The target is a DUF2267 domain-containing protein from unclassified Candidatus Margulisiibacteriota: MDEHGICANTIKTANEWLTFIMNELGWEDKRKSYMALYLVLQALRDQLNTDDAAEFGVQLPMLIRVLYYEGWNTNLKNRRPKRKDFFLSIKEQFKDSKEIKPETVASAVFKLLSNRVSVGEIKDIRKLLPYELRKLWPKEELARYQAA

The starting design is an 89-residue minibinder: PREFEELFEGLSKEDLREVVELFVEEARRRGYEVSPEKRRTLERYVDREQFDPDVFGAAAVVSLFGQVDFDEALEVLLRAVERVRRRKQ

The site is mostly helical. Target Met62, Leu63, Val66 and Leu67 form a hydrophobic patch that continues through Ile11, Ala14, Leu18 and Tyr34, with polar residues and an N-terminal loop nearby. The binder lays helix 4 across this patch, flanked by helix 5 and its own N-terminus, while its Lys38 forms a salt bridge with target Glu70. All structures and effects on binding are computed estimates, untested by experiment. Each candidate is compared with the baseline, the best design so far.

Under D71H+L74D, predicted binding to the target is worse. Binder Asp71 and Leu74, both in helix 5, only graze the target. His71 now rests against target Glu3 and Ile11, and Asp74 against Cys7 and Ile11, while binder Glu3 loses part of its hold on target Thr10. A carboxylate beside nonpolar side chains may cost more in desolvation than the closer contact repays. The starting design remains the baseline.

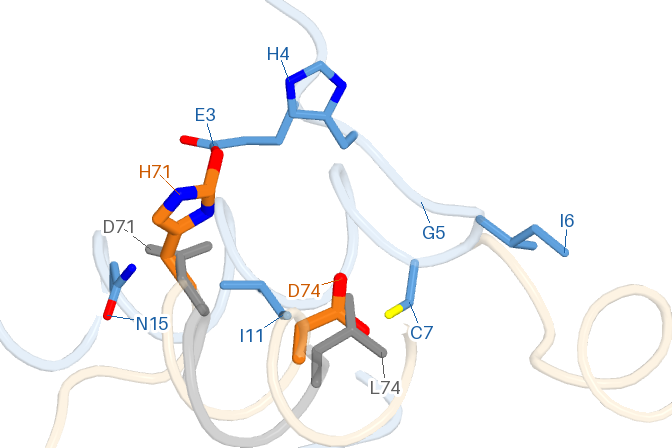
D71H+L74D beside target Glu3, Cys7, Ile11 and Asn15, with old side chains gray, new ones orange and target residues blue. These views use one predicted model apiece and draw its polar contacts as dashes; the description keeps to bonds found in a majority of the models.

For binding to the target, A58S+L74G is predicted to be beneficial. In helix 4, Ser58 keeps alanine's contacts with target Met62, Leu63 and Val66, while Gly74 only brushes target Ile11. The binder shifts, bringing its Val55 onto target Met62 and its Phe4 onto Thr10, and its Glu3 switches hydrogen-bonding partner from Thr10 to Asn9. Removing the leucine may permit this reseating, though neither substitution is tested alone. This candidate becomes the baseline.

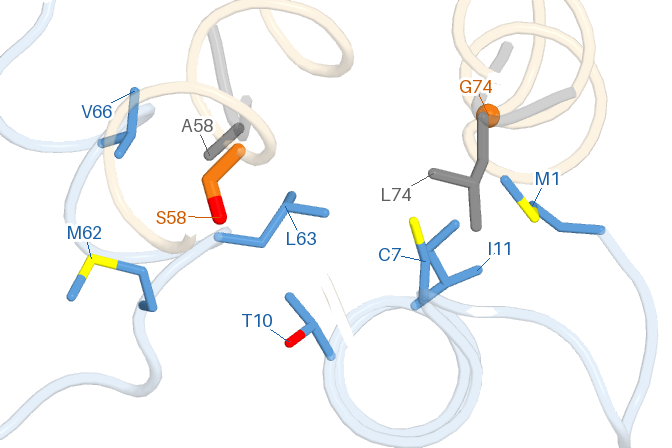
A58S+L74G with target Ile11, Met62, Leu63 and Val66.

E3M+V62Y is likely a large setback for modeled binding. In the binder's N-terminal loop, Met3 trades the hydrogen bond to target Asn9 for contact with Ile6, Thr10 and Met62. In helix 4, Tyr62 keeps valine's partners, target Leu63, Val66 and Leu67, adding Tyr34 and a hydrogen bond to the Leu63 backbone. However, the binder moves and loses its Lys38 salt bridge and Val55 contact, suggesting that the new side chains fit only at the expense of others. Neither is kept.

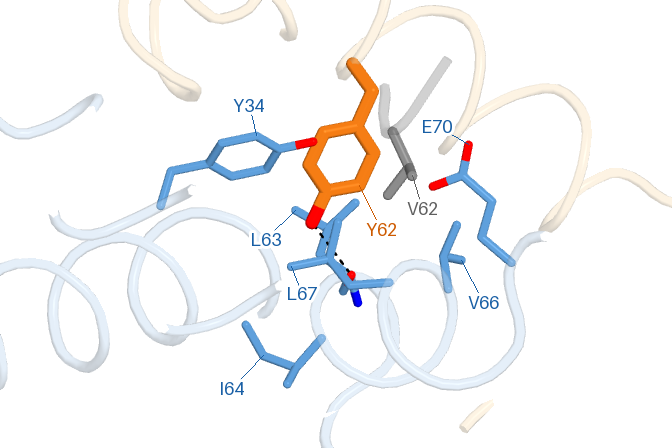
V62Y with target Tyr34, Leu63, Val66 and Leu67.

In this model, G66H+F70L appears to leave the binder better at binding the target. Gly66 in helix 4 makes a backbone hydrogen bond to target Arg31, whereas His66 merely skims Arg31, Tyr34 and Met35. In helix 5, Phe70 contacts target Ala14, Leu18, Tyr34 and Leu63, and Leu70 only Ala14 and Asn15. These sparser contacts do not explain the gain. Both substitutions enter the baseline.

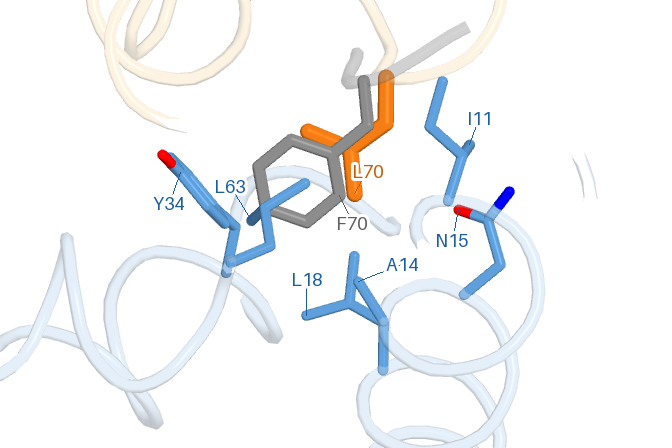
F70L with target Ala14, Asn15, Leu18, Tyr34 and Leu63.

For the binder carrying S58A+D71E, the computed association with the target is disfavored relative to the baseline. Of serine's partners, Ala58 retains only target Val66, and binder Val55 leaves target Met62. Glu71 preserves aspartate's hydrogen bond to target Asn15 and adds contact with Ile11. The thinner packing along helix 4 suggests that serine seats it better, although the longer acid may share the blame. The baseline stands.

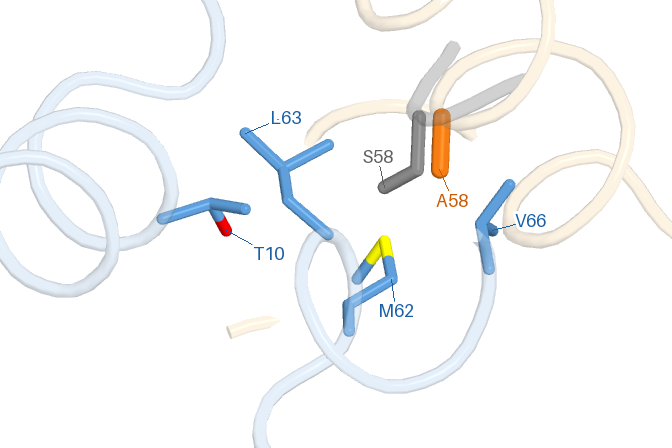
S58A with target Thr10, Met62, Leu63 and Val66.

The predicted outcome of D71V+L77D for engagement of the target is a large loss. In the baseline's helix 5, Asp71 hydrogen-bonds to target Asn15 and Leu77 lies against target Ile6. A valine side chain cannot make that bond, and aspartate is a poor partner for isoleucine. The candidate cannot be placed reliably on the target, so this explanation rests on the old contacts alone. It is discarded.

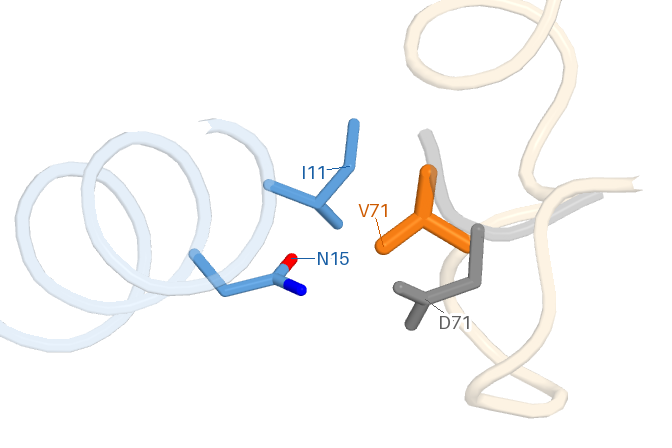
D71V with target Ile11 and Asn15.

Under F65W+L70R, binding to the target is expected to be far worse. Phe65 in helix 4 leans on target Tyr34; Trp65 also reaches Ala14, Leu18, Ile64 and Leu67 and hydrogen-bonds to Asn15. The binder shifts, and Arg70 makes only glancing contacts where leucine sat against target Ala14 and Asn15. The indole may displace the binder, while arginine's charge probably suits this largely nonpolar surface poorly. The baseline is retained.

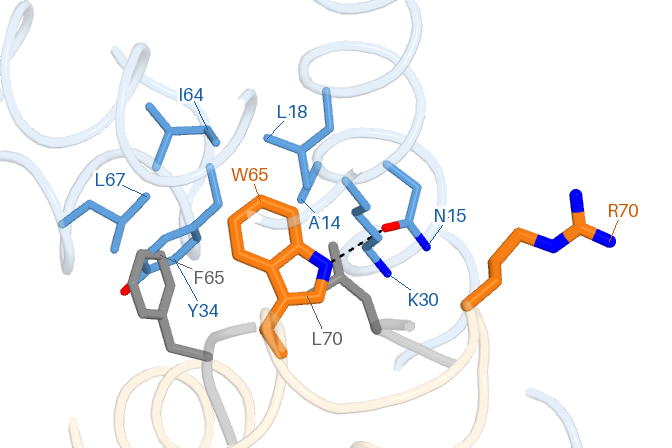
F65W+L70R, with the old binder laid onto the new pose, near target Ala14, Asn15, Leu18 and Tyr34.

For modeled binding to the target, S58W+F65W is strongly detrimental. Trp58 keeps target Met62 and Leu63 but leaves Val66 for Cys7, Thr10 and Ile11, and Trp65 again spreads well beyond target Tyr34. Meanwhile binder Val61 loses target Leu63, and binder Leu70 loses Ala14. Large rings on this face of helix 4 plausibly prop their neighbors away from the surface, so their extra contacts need not help. Neither is adopted.

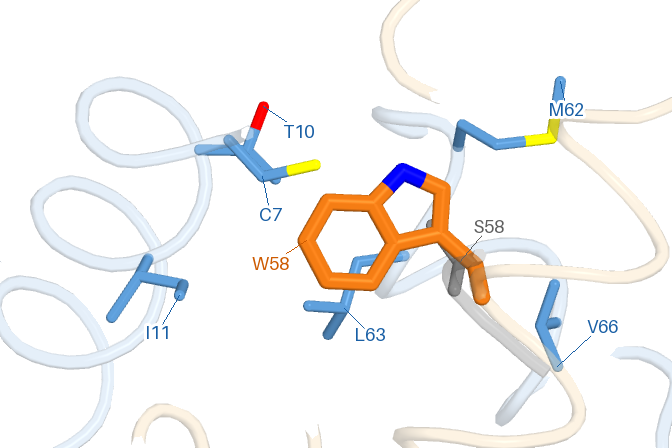
S58W with target Cys7, Thr10, Ile11, Met62 and Leu63.

K38S+F65G is likely an improvement in computed binding. Ser38 in helix 3 gives up the salt bridge to target Glu70, and Gly65 keeps only a trace of phenylalanine's contact with target Tyr34. In exchange, binder Leu70 settles against Tyr34, and binder Arg2 forms a backbone-to-backbone hydrogen bond with target Ala8. Removing the ring may let the binder seat better, and an exposed salt bridge is often worth little, but the two effects cannot be separated. Both substitutions are carried forward.

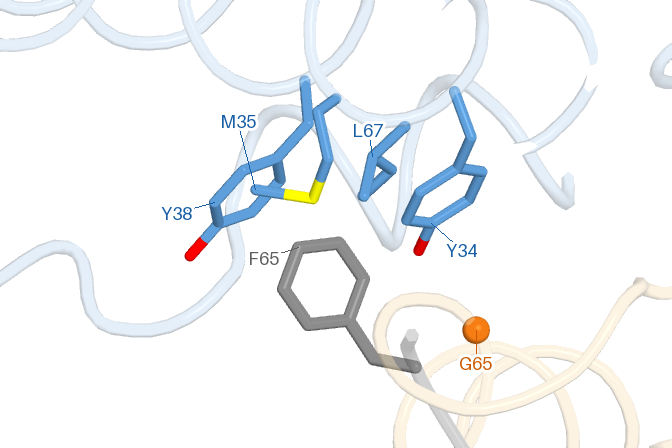
F65G with target Tyr34, Met35, Tyr38 and Leu67.

In this model, L7I+L70Y appears to leave the binder worse at binding the target. Position 7 in helix 1 scarcely reaches target Ile6 with either side chain. Leu70, now against target Leu18 and Tyr34, gives way to a tyrosine against Ala14, Tyr34 and Leu63, and binder His66 gains hydrogen bonds to target Tyr34 and Glu70. The contacts offer no clear cause, though leucine again fares better than an aromatic residue at 70. The baseline is unchanged.

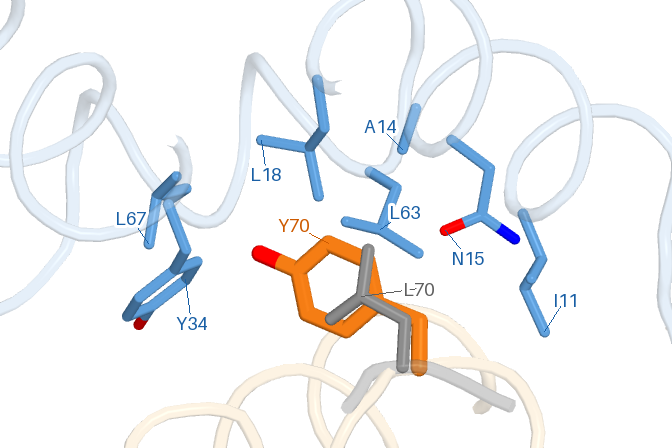
L70Y with target Ala14, Leu18, Tyr34 and Leu63.

For the binder carrying G65L+V68D, the predicted association with the target is strongly disfavored relative to the baseline. Leu65 takes up contact with target Tyr34 while binder Leu70 loses it, and the backbone bond from binder Arg2 disappears. Loop residue 68 stays at the fringe of target Arg31 as either valine or aspartate. The pattern suggests that a side chain at 65 can compete with Leu70 for space. The candidate is set aside.

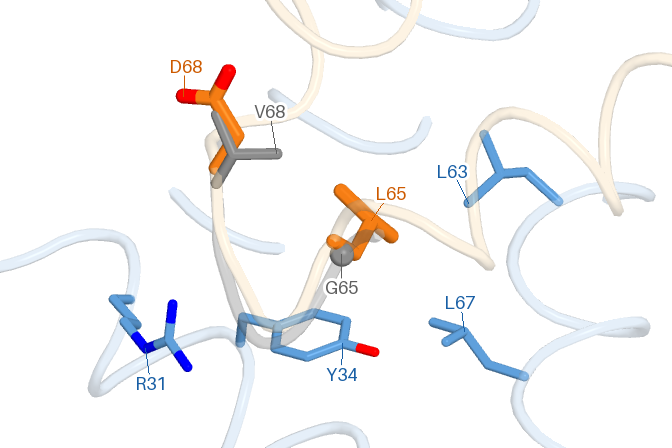
G65L+V68D with target Arg31, Tyr34, Leu63 and Leu67.

The modeled outcome of V55Y+S58Y for engagement of the target is a large loss. Val55 in helix 4 touches target Met62, but Tyr55 finds no lasting partner. Tyr58 adds target Thr10 to serine's contacts, while binder Phe4 loses Thr10 and binder Arg2 and Glu3 lose their hydrogen bonds to target Ala8 and Asn9. A ring at 58 may crowd out the binder's own N-terminus. Neither tyrosine is kept.

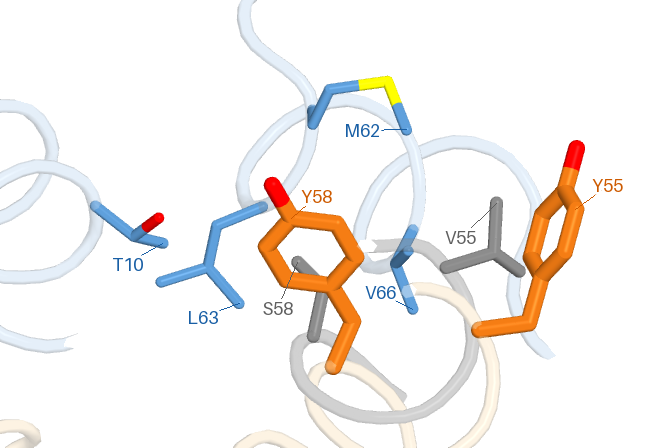
V55Y+S58Y with target Thr10, Met62, Leu63 and Val66.

Under V61I+V68A, predicted binding to the target is essentially unaffected. In helix 4, Ile61 retains valine's contact with target Leu63 and extends to Ile11, while Ala68 remains marginal to target Arg31. Binder Arg2 loses its backbone bond and binder Phe4 leaves target Ile6, so small gains and losses may cancel. The baseline stays.

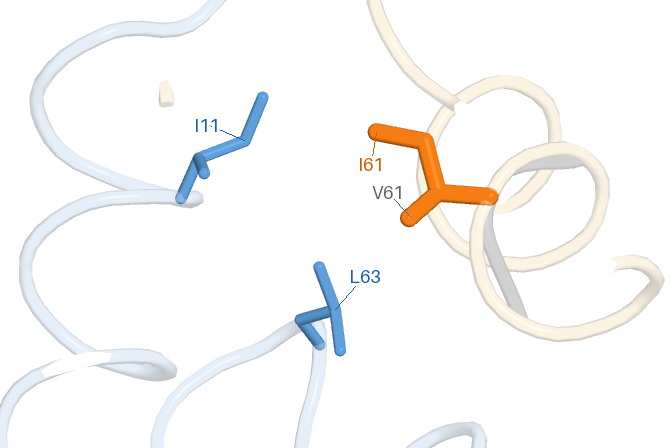
V61I with target Ile11 and Leu63.

For binding to the target, Y45R+A59S is computed to be about neutral. Position 45 in helix 3 has no persistent target contact before or after, and position 59 in helix 4 only grazes target Val66 in both forms. Their peripheral placement probably explains the tolerance. Binder Arg2 again loses its backbone bond without evident penalty, which argues against that bond being decisive. Neither substitution is carried forward.

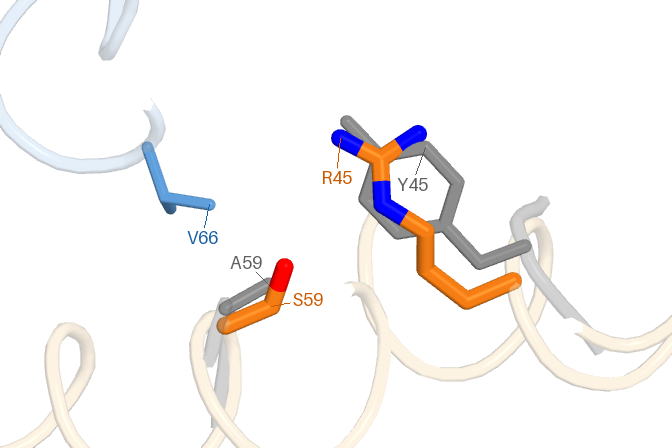
Y45R+A59S with target Val66.

R2L+S58D is likely a major setback for predicted binding. In the N-terminal loop, Leu2 makes backbone bonds to target Cys7 and Ala8 but forfeits arginine's salt bridge with target Glu3. Asp58 hydrogen-bonds to target Thr10 and the Leu63 backbone, yet leaves Met62 and Val66, and binder Val55 and Val61 lose their packing too. Burying a charge on this hydrophobic patch probably outweighs the new bonds. The baseline holds.

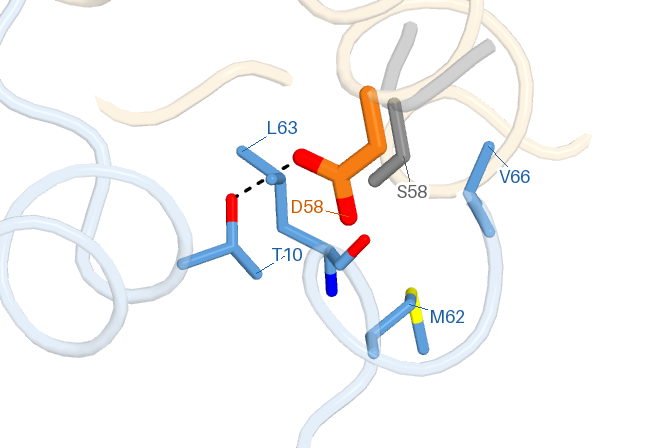
S58D with target Thr10, Met62, Leu63 and Val66.

In this model, R2Y+V62Y appears to leave the binder much worse at binding the target. Tyr2 likewise bonds through its backbone but lacks the salt bridge. Tyr62 keeps target Val66 and Leu67 and reaches Tyr34, Tyr38 and Glu70, but gives up valine's contact with Leu63. Both candidates with Tyr62 fare badly, suggesting that the ring is too large here, although each also alters the binder's N-terminus. This one is also dropped.

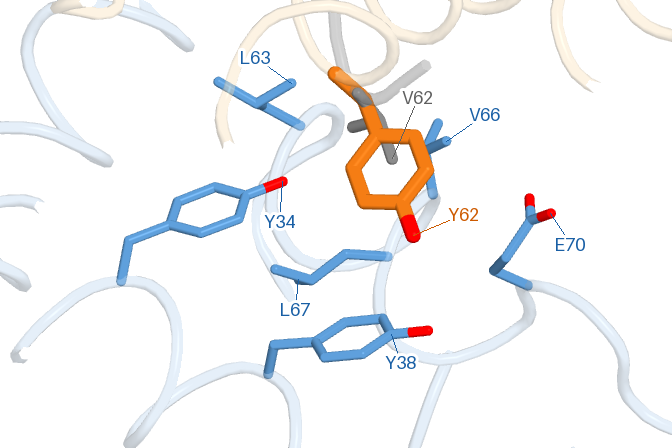
V62Y with target Tyr34, Tyr38, Leu63, Val66, Leu67 and Glu70.

For the binder carrying R2S+G65M, the modeled association with the target is strongly disfavored relative to the baseline. Ser2 keeps neither arginine's salt bridge nor its backbone bond, and binder Phe4 leaves target Ile6. Met65 presses on target Tyr34, which glycine hardly reaches, and binder Leu70 loses that contact, just as it does with Leu65. Either change could account for the decline, and neither is kept.

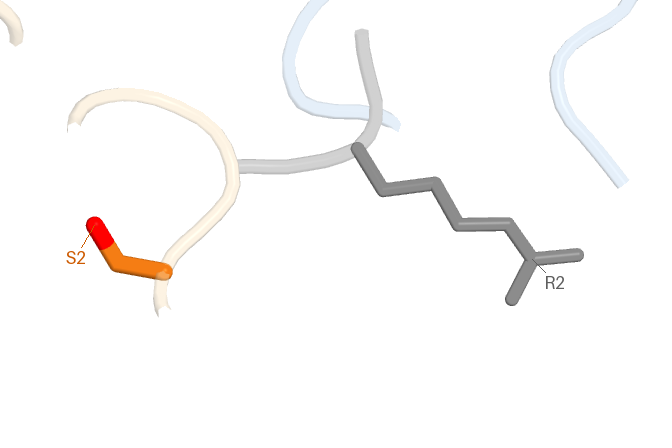
R2S, with the old binder laid onto the new pose and no target residue close enough to be drawn.

The best design overall carries K38S+A58S+F65G+G66H+F70L+L74G. It is predicted to bind far better than the starting design, and its interface is modeled with confidence.

Its sequence is: PREFEELFEGLSKEDLREVVELFVEEARRRGYEVSPESRRTLERYVDREQFDPDVFGSAAVVSLGHQVDLDEAGEVLLRAVERVRRRKQ

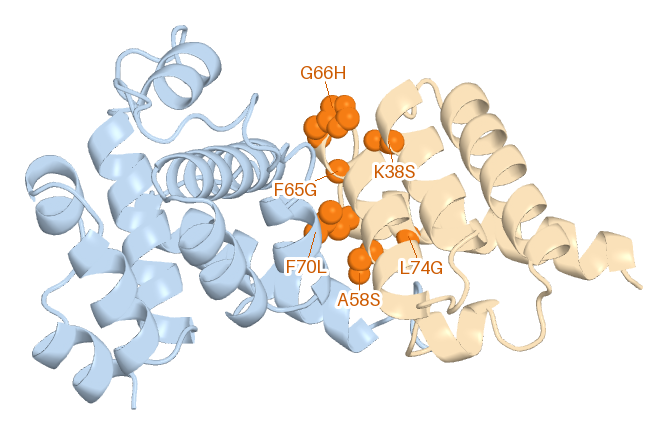
The final complex, with the target pale blue, the binder pale orange and side chains that differ from the start as orange spheres.

For this target, the predictions favor a helix 4 with compact side chains, in which binder Asp54, Val55, Ser58, Val61 and Val62 cover target Met62, Leu63, Val66 and Leu67. Serine is preferred at 58 and valine at 55 and 62, while 61 accepts valine or isoleucine. Glycine is favored at 65, apparently leaving room for binder Leu70 to lie against target Leu18 and Tyr34, with binder His66 also on Tyr34. Glycine at 74 accompanies a gain as well.

Around this core, the favored designs keep polar partners: binder Arg2 for target Glu3, binder Glu3 for target Asn9, and binder Asp71 for target Asn15. Binder Phe4 adds nonpolar contact with target Ile6 and Thr10, whereas the salt bridge from binder position 38 appears dispensable.

The predictions disfavor aromatic rings at binder positions 55, 58, 62 and 70, bulky side chains at 65, and charges facing nonpolar surface at 58, 70, 74 or 77. Because every candidate changes two residues, these preferences are inferences, firmest at 58 and 65, where several variants agree. Overall, the models favor side chains small enough to let their neighbors reach the target over large ones that collect contacts of their own.